# Side-chain replacements in a minibinder against a tautomerase enzyme

Tautomerase enzyme target: MPMIRISTAFPYSDTEKKEISDLIQSCMEEHFDTPKNDRFHIFEQLKGSELIVDPNYWVEQARSDKFIMLYITSGKIRTLDQKSALMKSVTEQLGETYAIPEQDVMFVIVQNTFTEWCFGHAERADQRIQRMLAK

Starting minibinder: VLTAEEVKAKLRAAKASDDPEDARNQLLDIAYDVLIELENAEDADGEDQEEQQANLKKVRKAVKEFLKEFDALQ

In silico complex, binder last:
Amino acid sequence: MPMIRISTAFPYSDTEKKEISDLIQSCMEEHFDTPKNDRFHIFEQLKGSELIVDPNYWVEQARSDKFIMLYITSGKIRTLDQKSALMKSVTEQLGETYAIPEQDVMFVIVQNTFTEWCFGHAERADQRIQRMLAK
Amino acid sequence: VLTAEEVKAKLRAAKASDDPEDARNQLLDIAYDVLIELENAEDADGEDQEEQQANLKKVRKAVKEFLKEFDALQ
């Protein structure tokens, strides 16, 4: 049960944005056990003045104009191994497909619970799970 | 593949938690996994899938009962 904000100042086309979303979803399905239809991605194409990033903080090479931030909210608890595997897989595939250097790929993962989610109908995800169990 | 034995072990672990919010979150996590596995099994064919569906439906019922019992204690 994830939501992902994909933030960059690099001018990707609409086709490239969709391909990046597909790539990220594939990694989520493999490493976060995400169902295929559980995709909620916000691609934030920002101006340079809207994405202010230190070029050197906690990286071995300076960040470039290809900097991309993945802000992932997860309603399901994930292990350290799952988080590390996701970060590695996404970083490798973005590097292979878009020549994004590894120092440009930043992750922030925020863990919450099913009670913090509503997919629609003003129903919390925990209420929906309980209702689906009752059937 | 999620087995009844794995789910029973997870349910015992959730019940043993000394944090009620963590215990409830573990129960909801198990419930979500069972519901997804049942949905996947309904879309698949094969002899193993029928037995797996029957086992998952038993597990679904157990998870529902534990979650209701847990919520009644809160």

All structures and effects described here come from prediction, not measurement, and real binding may differ.

## Helix 2 and its neighbours on helix 3

The combination L28R, Y32Q, I36M and K64D merits a look because it is predicted to impair binding. In the parent, binder Leu28 and Tyr32 cover target Phe114 and Ile129, Ile36 meets target Pro35, and Lys64 lies against target Leu133 and Ala134. The new design has no reliable placement. Polar side chains probably suit this largely hydrophobic surface poorly, but no single replacement can be blamed. The parent is kept.

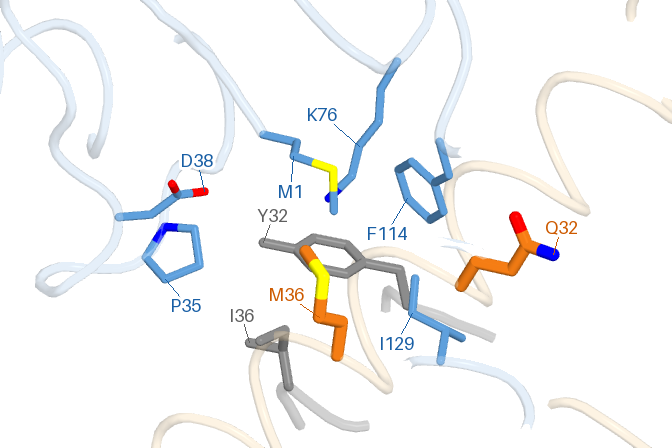
Y32Q and I36M near target Pro35, Lys76, Phe114 and Ile129, with old side chains in gray, new ones in orange and target residues in blue. These views use one predicted model apiece and draw its polar contacts as dashes; the text follows the consensus of the predictions, so the two can differ.

With D29E and D33L, the binder may well hold the target less tightly in the model. Both binder aspartates form salt bridges with target Lys76 in the parent. Glutamate keeps the charge at a longer reach, while leucine removes it. The resulting complex is too uncertain to show which matters, and both are dropped.

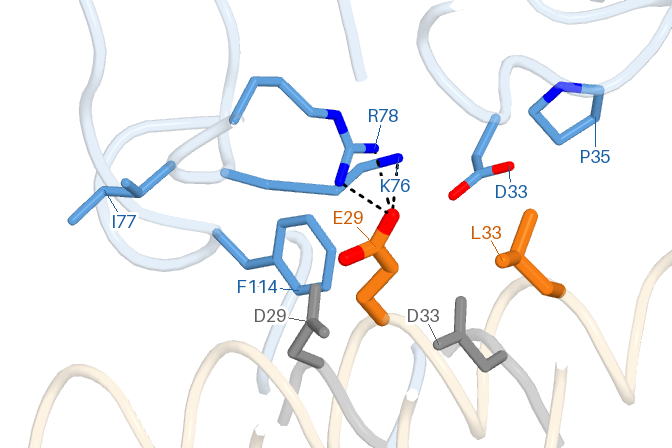
D29E and D33L with target Asp33, Lys76, Ile77 and Phe114.

Evaluating A31T with D33P suggests poorer predicted binding, so the parent stays. Binder Ala31 rests against target Leu133, where threonine would add a polar branch. Proline at 33 cannot pair with target Lys76 and tends to disrupt a helix. Either could contribute, as no dependable pose emerges.

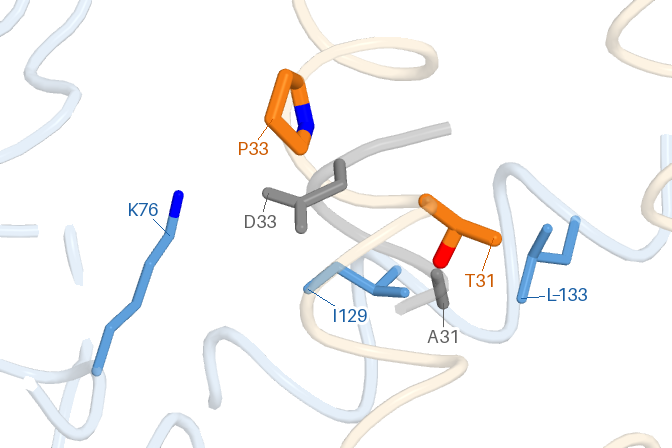
D33P and A31T with target Lys76, Ile129 and Leu133.

I36V is of interest because it leaves predicted binding about the same. Valine, shorter by one carbon, still touches target Pro35, so this contact apparently does not need the full isoleucine. The parent retains Ile36.

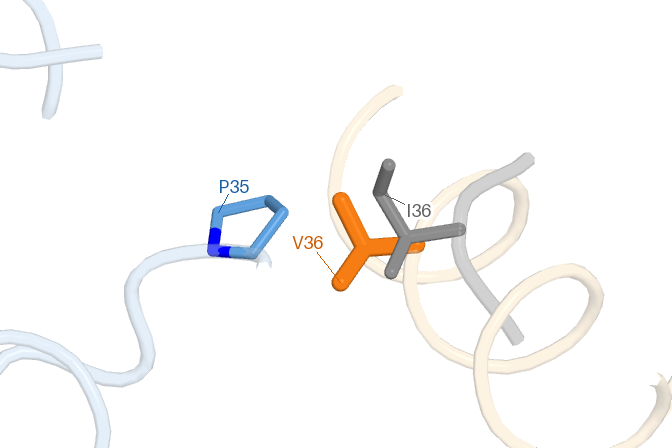
I36V beside target Pro35.

With V1G and K64H, the binder may well bind more avidly, according to the prediction. Binder position 1 has no lasting contact in either form. On helix 3, His64 lies against target Leu133 and Ala134 as lysine did, and binder Val63 now also meets Leu133. A compact, mostly neutral ring may suit this nonpolar patch, although the replacements are not tested apart. This design becomes the parent.

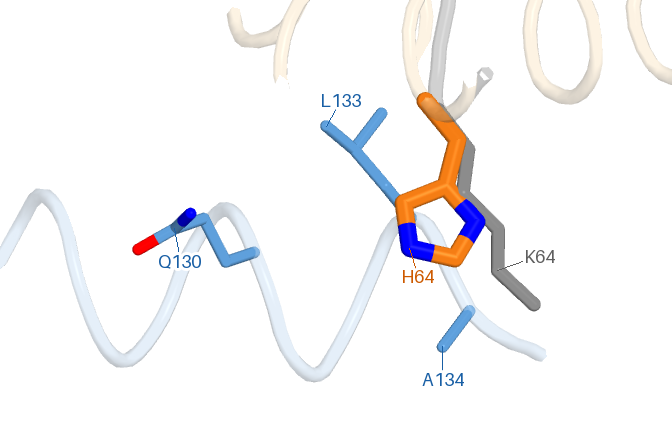
K64H with target Gln130, Leu133 and Ala134.

## The surface around target Phe114, Asp126 and Ile129

Assessment of L28V with D29Y points to weaker computed binding. Binder Val28 keeps leucine's contacts with target Phe114 and Asp126 and adds Ile129. Tyr29 leans on target Lys76 and Phe114 but gives up aspartate's salt bridge to Lys76 and hydrogen bond to the Ile77 backbone. Binder Tyr32 also loses target Lys76, and Val63 loses target Leu133. The bulky ring may disturb neighbouring packing; neither replacement is kept.

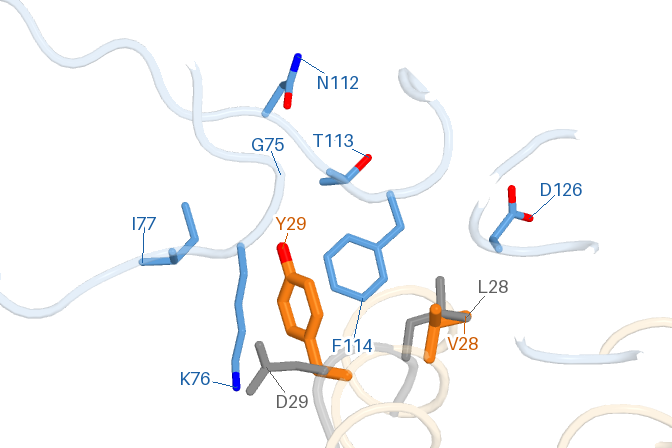
D29Y and L28V with target Lys76, Ile77, Phe114 and Asp126.

L35W deserves attention because it is predicted to impair binding severely, and it is discarded. Binder Leu35 fits against Ile129, Met132 and Leu133 on a target helix, whereas the tryptophan design cannot be placed with confidence. Both side chains are hydrophobic, so size and shape are the likely problem.

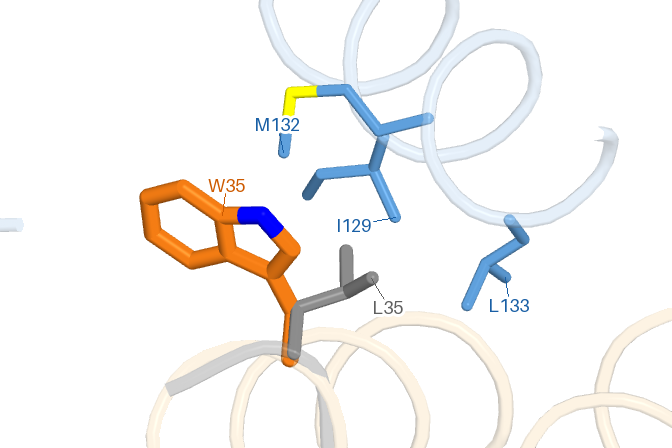
L35W with target Ile129, Met132 and Leu133.

With R24I, the binder is expected to bind far less avidly. Binder Arg24 forms a salt bridge with target Asp126, and isoleucine has neither the charge nor the reach to replace it. No credible pose remains, suggesting that this ion pair helps anchor the binder. Arg24 stays.

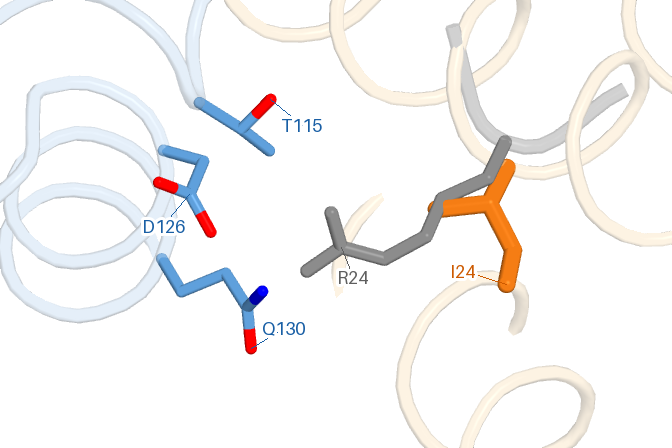
R24I with target Thr115, Asp126 and Gln130.

Evaluating L28I, D29A, R60K and H64R together suggests essentially unchanged predicted binding. Binder Ile28 extends its contacts to target Ile129 and Gln130. Ala29 exchanges the links to target Lys76 and Ile77 for contact with Phe114, and binder Asp33 comes near the like-charged target Asp33. Lys60 preserves the contact with target Leu133 and the hydrogen bond to the Lys135 backbone, while Arg64 packs as histidine did. Gains and losses may cancel, and the parent is unchanged.

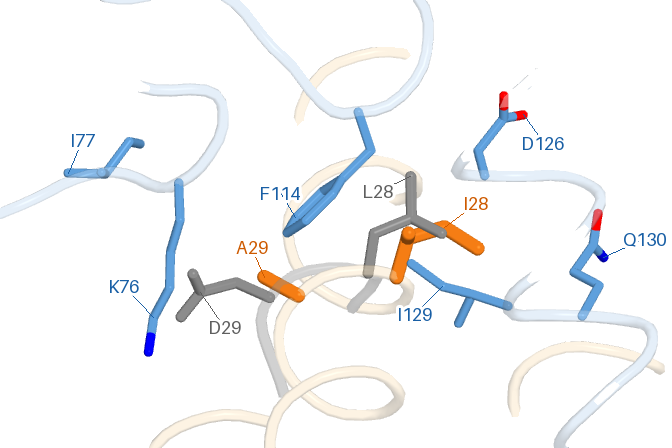
L28I and D29A with target Lys76, Ile77, Phe114, Ile129 and Gln130.

The set R24L, L28Y, L35F and V63F is worth examining because it greatly weakens modelled binding. It removes the charge facing target Asp126 and puts aromatic rings where smaller aliphatic residues meet target Phe114, Ile129 and Leu133. The pose is unresolved, but both changes resemble the earlier single replacements at 24 and 35. None is retained.

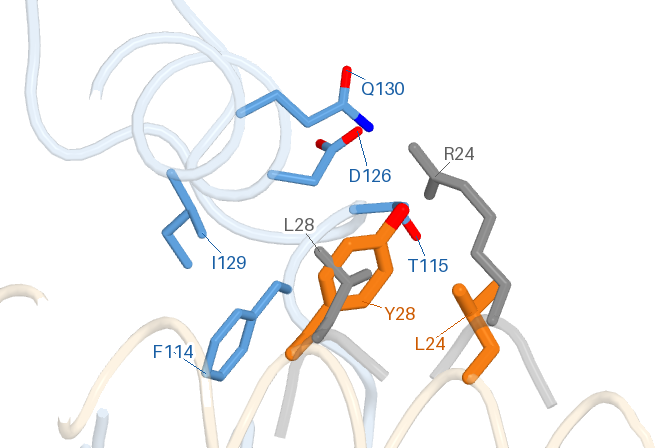
L28Y and R24L with target Phe114, Asp126, Ile129 and Gln130.

With L28K and L35Y, the binder may well bind much more weakly, as modelled. Lysine brings a charge to the position against target Phe114, and tyrosine again enlarges the side chain facing target Ile129, Met132 and Leu133. Without a trustworthy pose their effects cannot be separated. Both leucines stay.

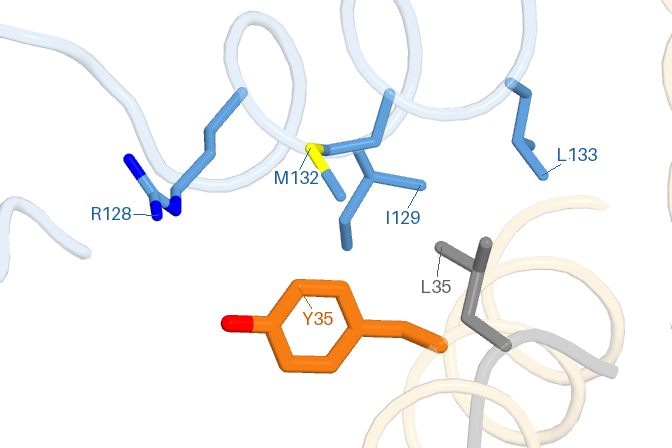
L35Y with target Arg128, Ile129, Met132 and Leu133.

Assessment of R24E with Q26S indicates far poorer predicted binding, and the pair is dropped. Binder Gln26 makes no persistent target contact in the parent, whereas Glu24 would face target Asp126 with a like charge. Repulsion is the likelier cause, though the model gives no firm placement to confirm it.

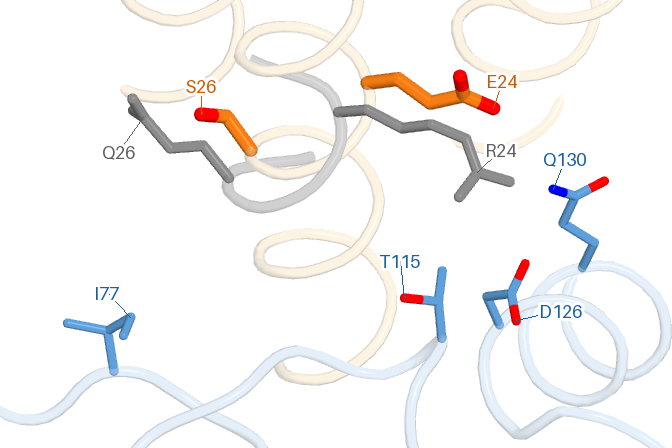
R24E and Q26S with target Ile77, Thr115, Asp126 and Gln130.

L28I alone merits a look because it hardly moves predicted binding. Isoleucine maintains the contacts with target Phe114 and Asp126 and adds Ile129. The site seems to accept either aliphatic isomer, and an extra contact need not mean a gain. The parent keeps Leu28.

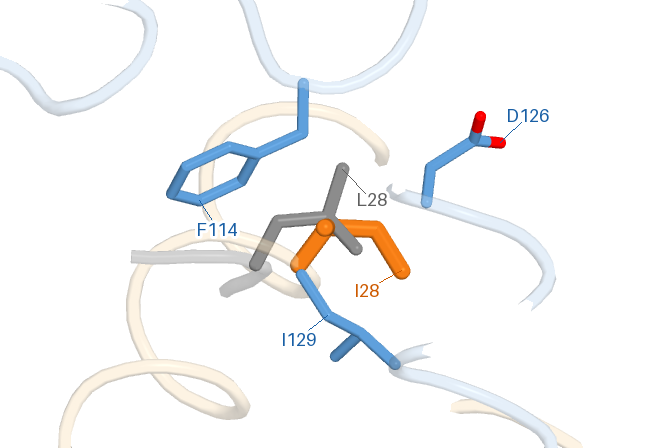
L28I with target Phe114, Asp126 and Ile129.

## The rim of the interface and its polar contacts

With A41V, the binder is predicted to bind more avidly. Position 41 lies on binder helix 2 and has no sustained target contact as either alanine or valine, so the contacts do not explain the gain. Val41 is carried forward.

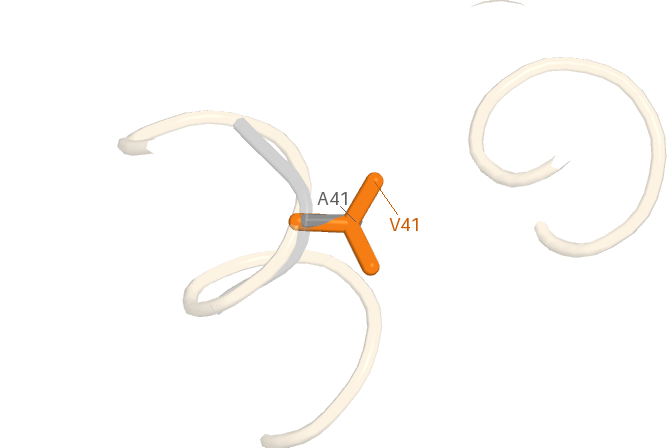
A41V, with no target residue close enough to be drawn.

Evaluating T3S, D29A, A31G and R60K suggests better predicted binding. Binder Ser3, like threonine, has no stable target contact. Ala29 again trades target Lys76 and Ile77 for Phe114, and Gly31 only grazes target Ile129 and Leu133. Lys60 still meets target Leu133 and hydrogen bonds to the Lys135 backbone. Binder Leu28 gains target Ile129 and Tyr32 gains target Met1, although the two chains' Asp33 residues approach each other.

Smaller side chains may let helix 2 settle more snugly, but credit belongs to the set, since D29A and R60K also appeared in a design with no net gain. All four enter the parent.

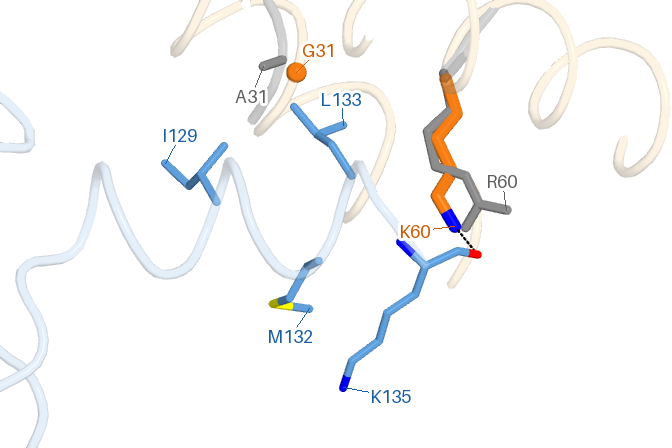
R60K and A31G with target Ile129, Met132, Leu133 and Lys135.

R24Q is of interest because it impairs predicted binding. In this parent, binder Arg24 pairs with target Asp126 and hydrogen bonds to Gln130; glutamine holds neither. Binder Phe66 and Leu67 gain target Leu133, and Phe70 gains target Gln130, but Leu28 loses target Ile129 and Lys60 loses its links to target Leu133 and Lys135. The binder appears to shift, suggesting that polarity alone cannot replace arginine's charge and length. Arg24 is kept.

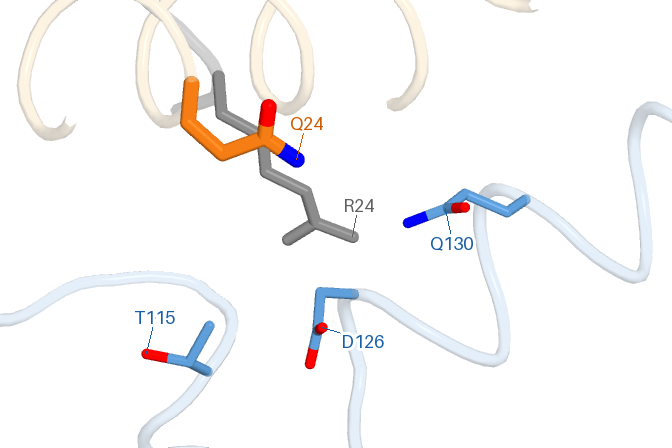
R24Q with target Thr115, Asp126 and Gln130.

With L28Q, L35M, I36Q and V63R, the binder may well bind far less avidly in the model. Polar or charged groups replace hydrophobic ones facing target Phe114 and Pro35 and at the edge of Leu133, while flexible methionine replaces the central Leu35. Lost hydrophobic packing is plausible, but the pose is too uncertain to apportion the effect. The parent stays.

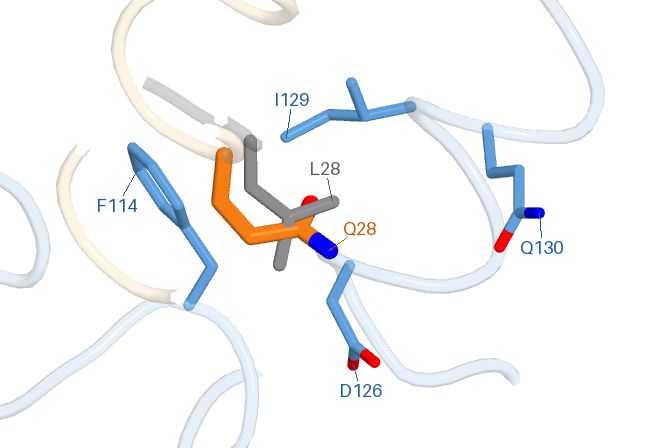
L28Q with target Phe114, Asp126, Ile129 and Gln130.

Assessment of I36V in the current parent suggests better computed binding, and it is adopted. Valine again touches target Pro35, and binder Tyr32 now gains a hydrogen bond to target Asp38. The shorter side chain may give the tyrosine room to adjust. Because the same replacement was neutral earlier, its value seems to depend on the rest of the binder.

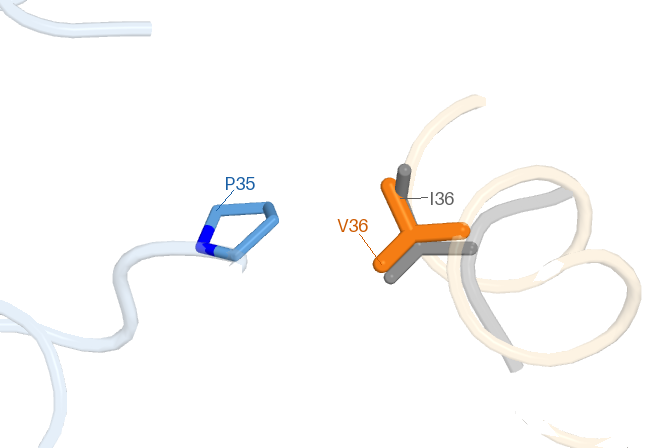
I36V next to target Pro35.

## The interface as a whole

The best design carries V1G, T3S, D29A, A31G, I36V, A41V, R60K and K64H. It has a confidently modelled interface and is predicted to bind far better than the starting design.

Final sequence: GLSAEEVKAKLRAAKASDDPEDARNQLLAIGYDVLVELENVEDADGEDQEEQQANLKKVKKAVHEFLKEFDALQ

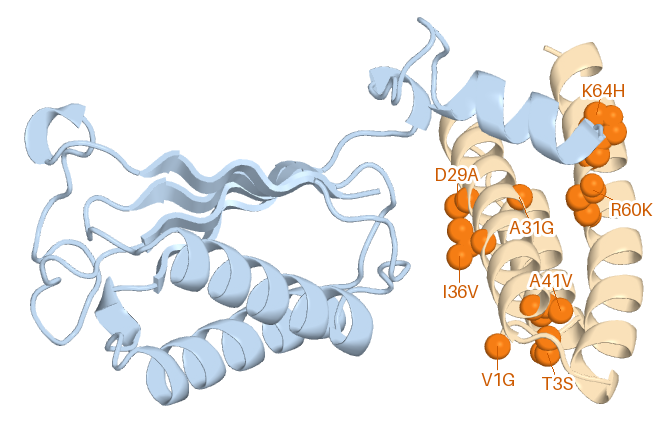
The final complex, with the target in pale blue, the binder in pale orange and side chains that differ from the start as orange spheres.

The predictions favor a hydrophobic core on binder helix 2. It has leucine or isoleucine at 28 against target Phe114 and Ile129, and leucine at 35 against target Ile129, Met132 and Leu133. Binder Tyr32 suits the mixed surface alongside, with a ring for packing and a hydroxyl able to reach target Asp38, though it is never replaced alone. Small residues at 29, 31 and 36 are favored in the final context.

Around this core, the predictions favor binder Arg24 facing target Asp126 and Gln130, and every design that replaces it fares worse. Binder Asp33 keeps its salt bridge to target Lys76, whereas the bridge from position 29 is dispensable. On helix 3, lysine or arginine at 60 reaches the target Lys135 backbone, His64 covers target Leu133 and Ala134, and Leu67 and Asp71 meet target Gln130.

The clearest predicted liabilities are loss of the positive charge at 24 and a bulky aromatic at 35. Polar or charged residues at 28 and removal of Asp33 also look unfavorable, although that evidence comes only from combined replacements.